The target is the mRNA-degrading endonuclease toxin of a MazEF toxin-antitoxin module from Thermomonosporaceae, with the sequence: MRRGEIWRIKGPLRREHIVLVVGSDALAKMYPTVQVVPIFDPGTARDTLVTVTLPDKPRAGVALVPGVHPVRREDAPLERLGQVDADVMDRVDIALRAVFDL

The starting binder is a nanobody of 122 residues: QVQLQESGGGLVQPGGSLTLSCAASGYDDNLIAIGWFRQAPGKENEGVAAILIGSGRTTYADSVKGRFTISRDNAKDTVYLRMNSLKPEDTAIYYCASLHVDYEENKLYHYWGQGTQVTVSS

Backbone model:
Amino acid sequence: MRRGEIWRIKGPLRREHIVLVVGSDALAKMYPTVQVVPIFDPGTARDTLVTVTLPDKPRAGVALVPGVHPVRREDAPLERLGQVDADVMDRVDIALRAVFDL
Amino acid sequence: QVQLQESGGGLVQPGGSLTLSCAASGYDDNLIAIGWFRQAPGKENEGVAAILIGSGRTTYADSVKGRFTISRDNAKDTVYLRMNSLKPEDTAIYYCASLHVDYEENKLYHYWGQGTQVTVSS
């Protein structure tokens, strides 16, 4: 699981989730967990100061940035769905700074 | 159902102040954030300020930092936007919105108020 990738992962209670990897690749190699942001289907949500709408490819959805959390690299991943472009990750970084008041 | 009602808009001179209110009802446990958005004539809708329900952290668009303050009265389920040092560029319809997660359908929703007009003019 590398920064900018979208993965289907195993979550609690055998539920499967879609996540965007936001953690540093260097730190992910050194520690058992990597930081991810959950991706939801859009519903009626739009871009906000704390969400990021993803392009249709590789996987459409809305990244809920306040939901950032660690996942275990060895146990959680089920399927790599693709990678988002750098401009998407720039928008995610802006939202992360807002969530952490940086 | 979540219902949101904005109030407090009006006409104000440059440099003036207004406070908008968003009265909310029907909130559920899936509420993530409440925020303010604005749409000026001929422009796209933009986020202005948001408050995260769990942490209480606030965030602002760069164009309003230092001038606007979002706050929430936990007892009254009311969110406020205090707007100081208003400029003509702040003229817009201001919308209150809440952001929710539907875990069963794996979706995010906004619920929107009707909007309130703020006009900053000499």

The site combines a largely nonpolar patch on the target's strands (F40, V62 and L64), a loop running from T44 to V50, and the helical residues A98 to F100. The nanobody's CDR3 covers the patch and forms backbone hydrogen bonds with target D41, T44 and A45. Its CDR2 meets the helix and target L49 and V50, while CDR1 and the framework add contacts with target L64, R46 and T48. Residues are numbered sequentially along each chain, not by an antibody scheme.

All structures and outcomes here come from computer prediction, and none has been measured. Each variant is built on the current lead, initially the starting design, and compared with it.

The first variant replaces L with M at position 108 in CDR3, and it ranks worse. The leucine rests against target F40, V62 and L64 while its backbone pairs with D41, T44 and A45. Methionine keeps that packing and also reaches target A45 and T51, but the backbone bonds disappear, as do the contacts of binder K107. A new salt bridge from binder R57 to target D101 does not compensate. Leucine's branched shape probably seats the loop better.

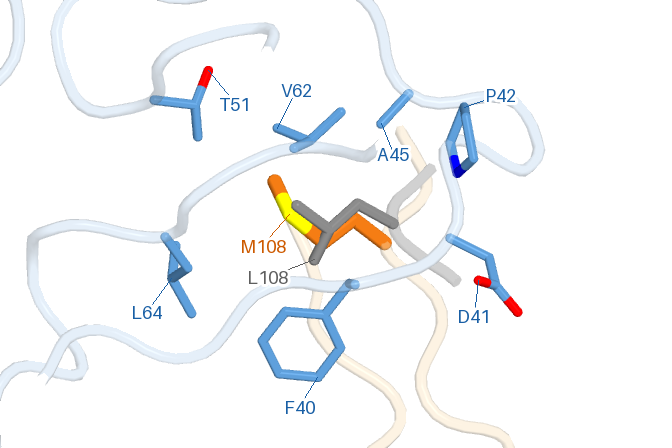
L to M at position 108 near target F40, V62 and L64, with the old side chain gray, the new one orange and target residues blue. Each close-up shows one of several predicted models, with close polar atoms joined by dashes; a bond that most other predictions lack is treated as absent in the text.

Replacing T with Y at position 58 in CDR2 leaves the ranking about the same. Threonine only grazes target A98, and tyrosine finds no lasting partner. The neighboring binder residue T59 gains a hydrogen bond to the backbone of A98, without evident benefit.

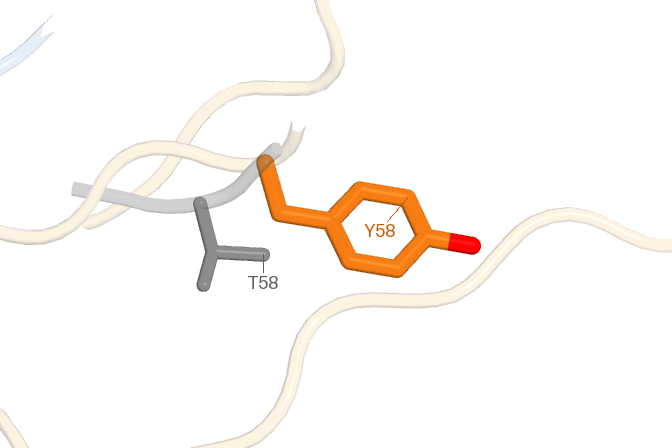
T to Y at position 58, with no target residue near enough to be drawn.

For L to G at position 99 in CDR3, the predicted effect is strongly negative. The leucine makes only light contact with target A45, V50, T51 and L64, yet the glycine variant cannot be placed reliably on the target. Glycine removes the side chain and frees the backbone, so the leucine may be supporting the shape of CDR3.

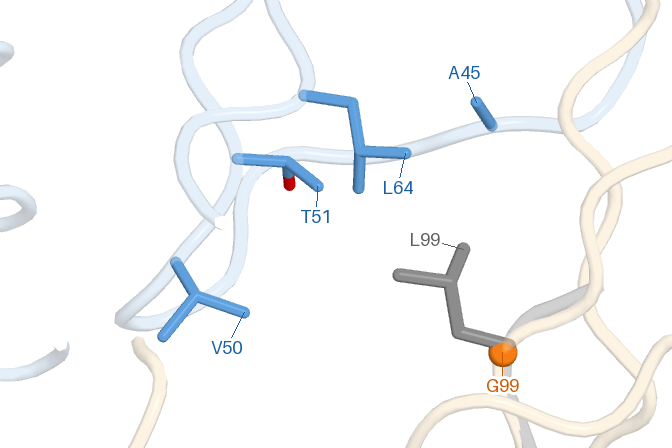
L to G at position 99, near target A45, V50, T51 and L64.

With H to Y at position 110 in CDR3, the variant ranks about level with the current lead. Histidine lies against target A45 and R46, bonding to T44 through its own backbone and also to the backbone of R46. Tyrosine gives up those hydrogen bonds and packs against A45 and T48, in what appears to be an even trade.

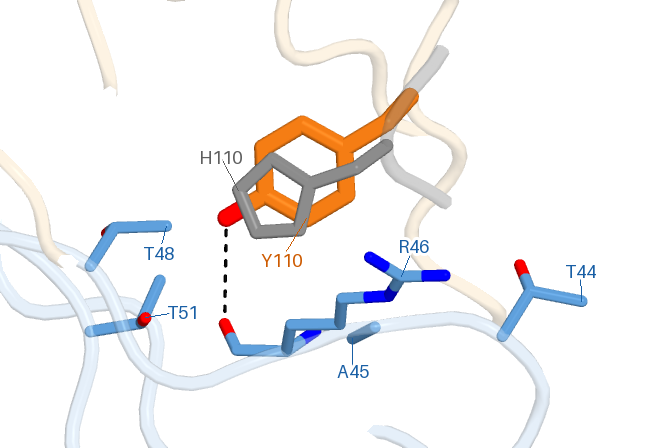
H to Y at position 110, beside target T44, A45, R46 and T48.

The replacement of L with Y at position 108 ranks far worse. Where leucine combines packing on the target's nonpolar patch with backbone pairing, tyrosine yields no dependable model of the complex. Its large ring and polar hydroxyl are likely a poor fit for the space among target F40, V62 and L64.

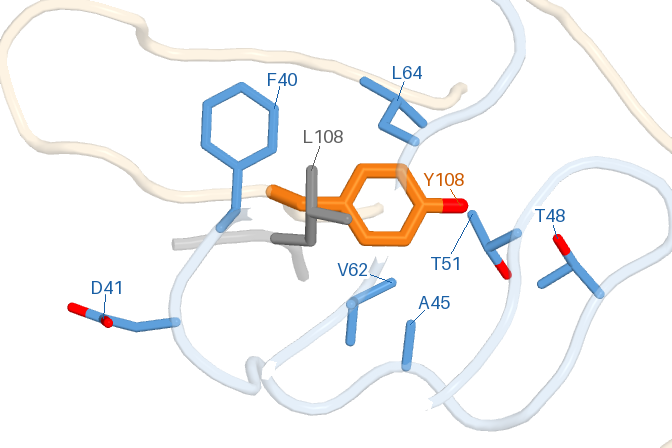
L to Y at position 108, among target F40, A45, V62 and L64.

Changing H to K at position 110 has a large negative predicted effect. The binder no longer has a well-defined placement, so there are no new contacts to compare with histidine's bonds to the target loop. One plausible cause is the positive charge that lysine brings close to target R46.

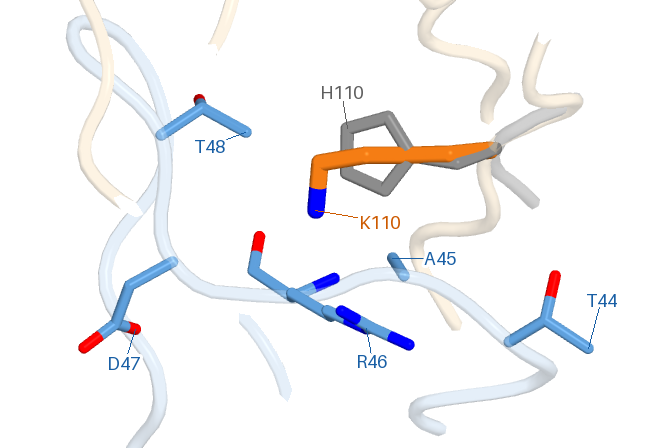
H to K at position 110, overlaid on the earlier design's pose, with target T44 through T48.

V to F at position 101 in CDR3 ranks worse. Valine sits against target F40, whereas the phenylalanine variant has an uncertain position on the target. Both side chains are hydrophobic, which suggests that the difficulty is finding room for the ring.

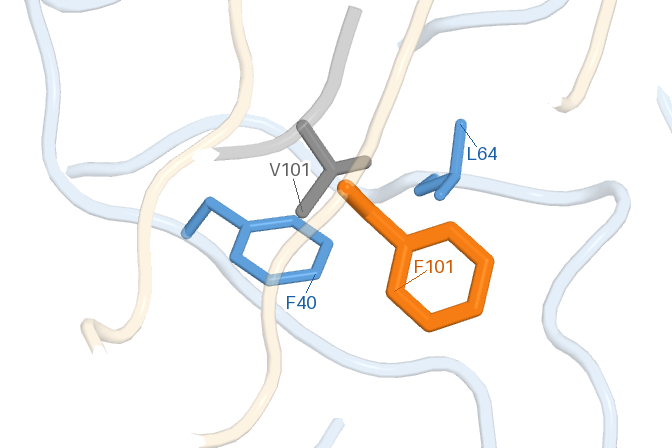
V to F at position 101, next to target F40 and L64.

In CDR2, T to M at position 59 makes no appreciable difference. Threonine touches target L49 and A98, and the longer methionine touches V50, A98 and V99. This surface seems to accept either set of nonpolar contacts.

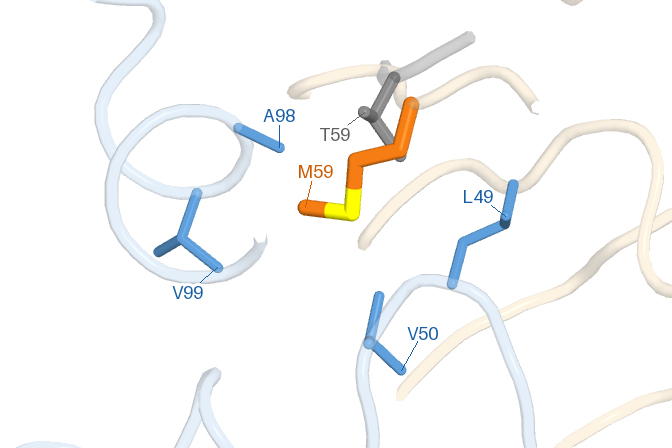
T to M at position 59, with target L49, V50, A98 and V99.

The predicted effect of N to I at position 106 in CDR3 is negative. Asparagine leans on target F40 and pairs its backbone with that of D41. With isoleucine, the modelled complex is too uncertain for contacts to explain the loss.

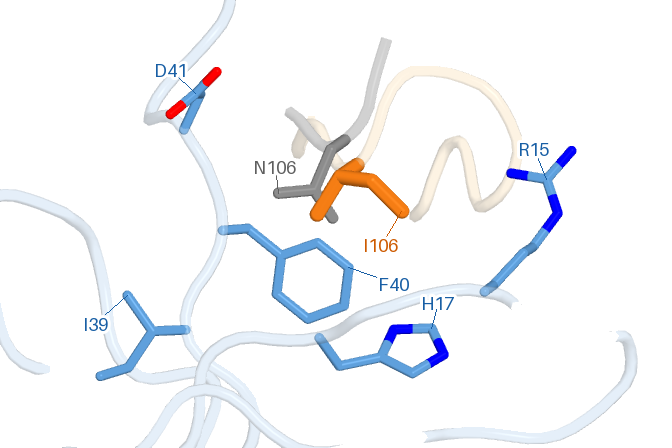
N to I at position 106, near target R15, H17, F40 and D41.

T to V at position 58 is essentially neutral. Valine, like threonine, just brushes target A98. Together with the tyrosine result, this suggests that the side chain here contributes little to the interface.

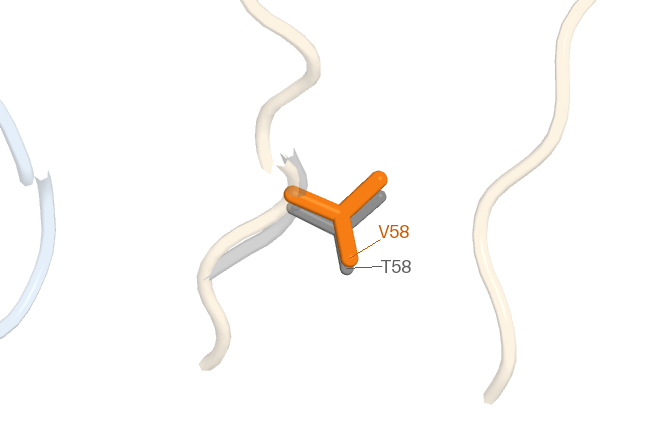
T to V at position 58, with no target residue within drawing distance.

A variant combining T to Y at position 58 with N to I at position 106 ranks worse. The tyrosine again has no stable contact. Isoleucine keeps the contact with target F40 and the backbone bond to D41 and also reaches R15, but binder Y103 loses its packing against F40. The single replacements point to isoleucine as the likely cause, perhaps because it unsettles its neighbors in CDR3.

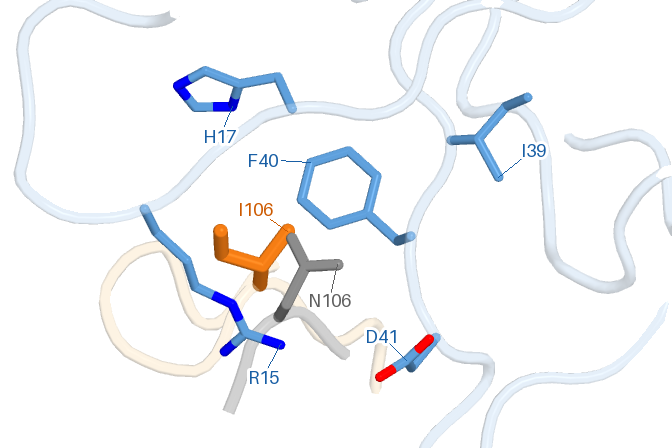
N to I at position 106 in the double variant, with target R15, F40 and D41.

Y to L at position 109 in CDR3 leaves the ranking much as it is. Tyrosine packs against target T44, while leucine only skims G43, T44 and A45. The ring's contact therefore appears dispensable.

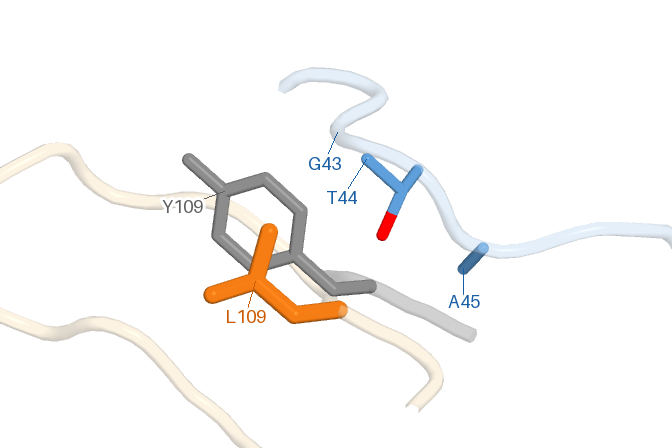
Y to L at position 109, alongside target G43, T44 and A45.

H to F at position 110 ranks better, and this variant becomes the current lead. Phenylalanine gives up histidine's hydrogen bonds and settles against target T48. Elsewhere, binder N106 gains packing and a hydrogen bond with target D41, while binder K107 loses its packing and binder L108 loses its backbone bond to target A45. A nonpolar ring may suit the methyl group of T48, although tyrosine reaches that residue too without a gain, so this contact alone does not explain the result.

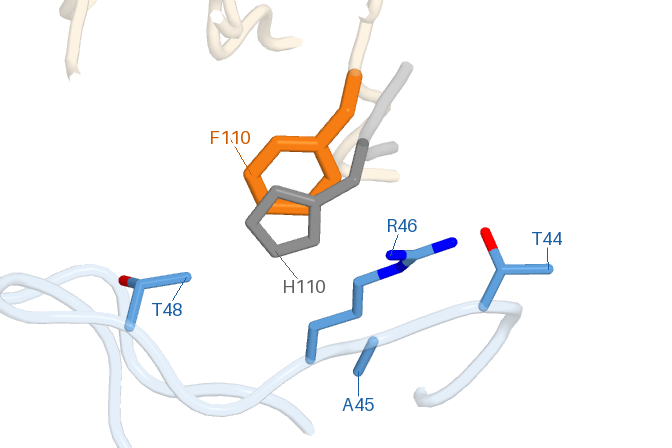
H to F at position 110, beside target T44, A45, R46 and T48.

For K to L at position 107 in CDR3, the predicted effect is negative. In the current lead, lysine makes only glancing contact with target F40, and leucine does little more with F40 and D41. Binder I32 and L108 actually gain packing, against target L64 and A45 respectively, so the contacts do not account for the drop.

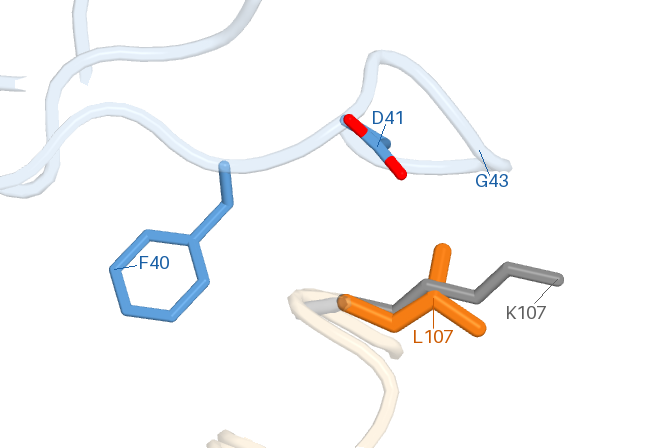
K to L at position 107, near target F40, D41 and G43.

Two CDR3 replacements together, E to R at position 105 and N to W at position 106, have a positive predicted effect, and both enter the current lead. Glutamate scarcely reaches target D41, and arginine has no consistent partner. Tryptophan trades asparagine's bonds to D41 for packing across target H17, P38 and F40 and a hydrogen bond to the backbone of I39. Binder I32 and V101 also gain contact with target L64, and the backbone of binder E104 bonds to target R15. Tryptophan's broad ring and NH donor make it the more obvious contributor, but neither replacement is tested alone, so the gain belongs to the pair.

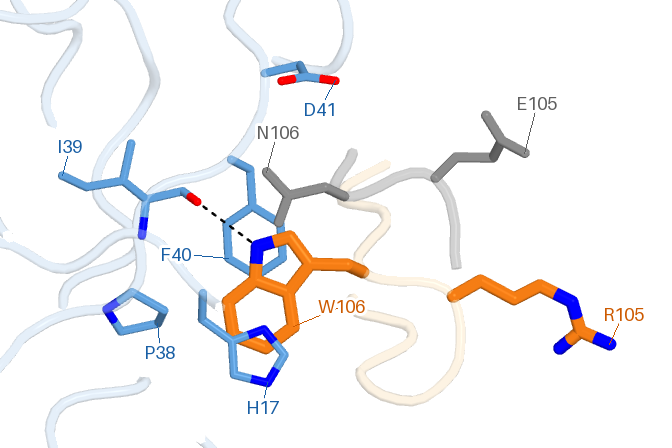
E to R at position 105 and N to W at position 106, with target H17, P38, I39, F40 and D41.

Y to F at position 103 in CDR3 ranks worse. Both rings lie against target F40, so the contacts leave the loss unexplained. The only chemical difference is the hydroxyl, which may interact with water or help hold the loop's shape.

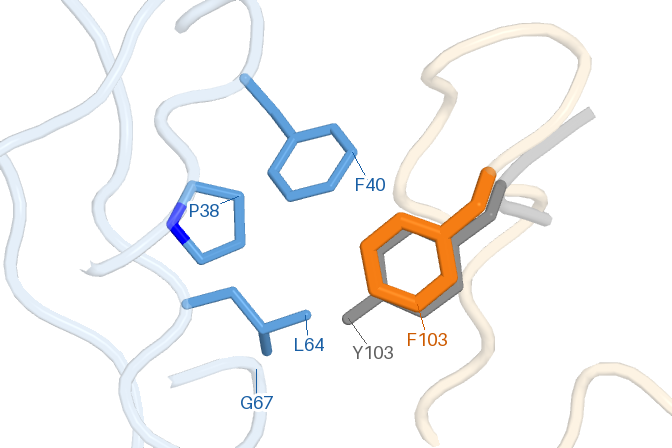
Y to F at position 103, near target P38, F40, L64 and G67.

Pairing W to H at position 106 with K to E at position 107 gives a variant that ranks far worse. No trustworthy arrangement of the complex emerges. Histidine offers less surface than tryptophan for covering target H17, P38 and F40, and glutamate puts a negative charge near target D41. Either change, or both, could be responsible.

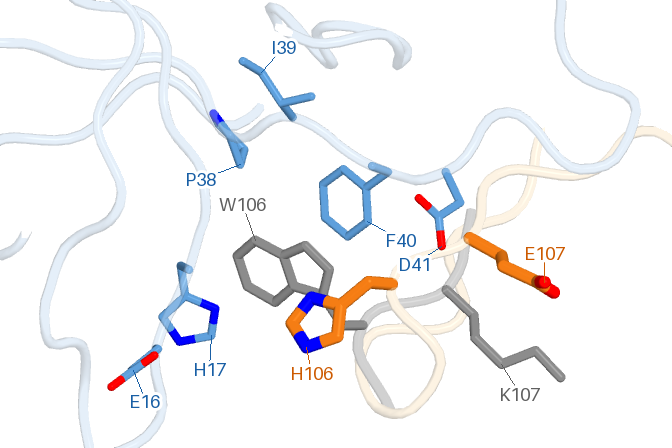
W to H at position 106 and K to E at position 107, with target H17, P38, F40 and D41.

A to H at position 50 in CDR2 has a negative predicted effect. Alanine lightly touches target L49, and histidine packs against it more fully. The added contact may come at the cost of crowding, or of burying a polar ring against a nonpolar side chain.

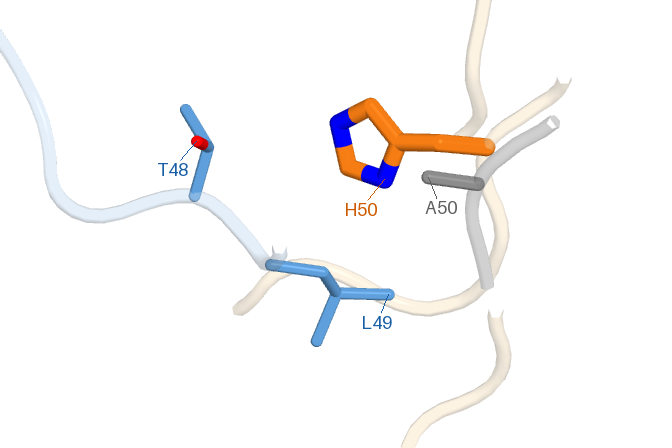
A to H at position 50, next to target T48 and L49.

With F to Q at position 110, the variant ranks better and becomes the current lead. Phenylalanine at this stage contacts target A45 and T48. Glutamine keeps A45, lets go of T48 and forms a hydrogen bond to the backbone of target R46. The original histidine also bonds to that backbone, so the flexible, neutral amide may offer better geometry, or may benefit from the intervening changes in CDR3.

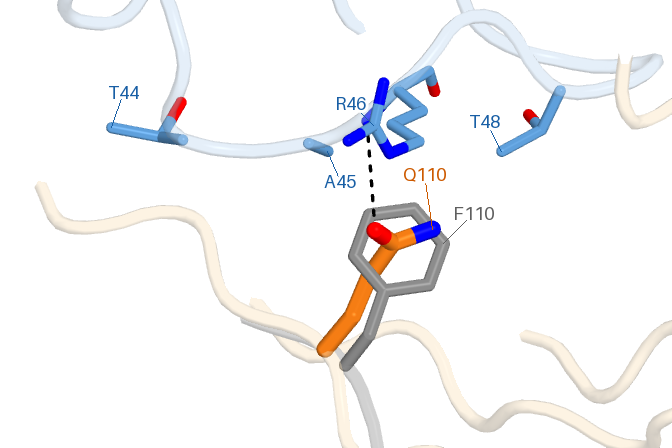
F to Q at position 110, beside target T44, A45, R46 and T48.

The best design overall carries E to R at position 105, N to W at position 106 and H to Q at position 110, the last by way of phenylalanine. It ranks far better than the starting design, and its interface is predicted with confidence. Its sequence is: QVQLQESGGGLVQPGGSLTLSCAASGYDDNLIAIGWFRQAPGKENEGVAAILIGSGRTTYADSVKGRFTISRDNAKDTVYLRMNSLKPEDTAIYYCASLHVDYERWKLYQYWGQGTQVTVSS

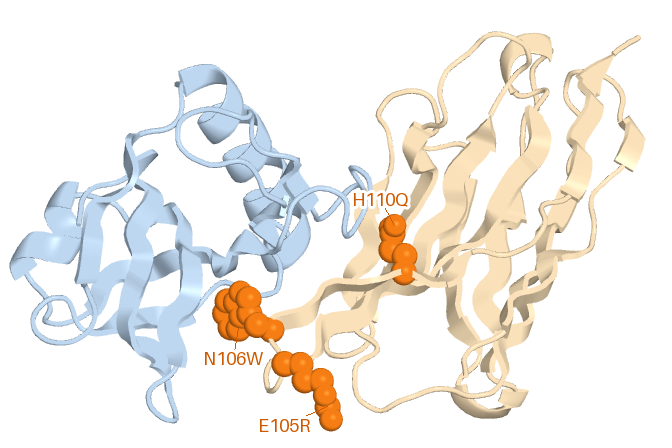
The whole final complex, with the target pale blue, the binder pale orange and the side chains that differ from the start as orange spheres.

Against this target, the predictions favor a CDR3 that surrounds target F40 and L64 with closely fitting side chains. On the binder, that means leucine at 108 over methionine or tyrosine, valine at 101 over phenylalanine, and tyrosine with its hydroxyl at 103. Tryptophan at 106, introduced together with arginine at 105, extends the interface to target H17 and P38. Position 110 does best with an uncharged side chain, especially a glutamine that bonds to the backbone of target R46. Binder L99 and K107 are worth keeping despite their sparse contacts.

Outside CDR3, binder I32 and F37 rest on target L64 and T48, and binder L52, R57 and T59 cover the helix, while a small alanine at 50 suits target L49. Binder positions 58, 59 and 109 tolerate the replacements tried but gain nothing from them. The changes that the predictions advise against are glycine at 99, bulky rings at 50, 101 or 108, isoleucine at 106, leucine at 107, lysine at 110, and histidine at 106 combined with glutamate at 107.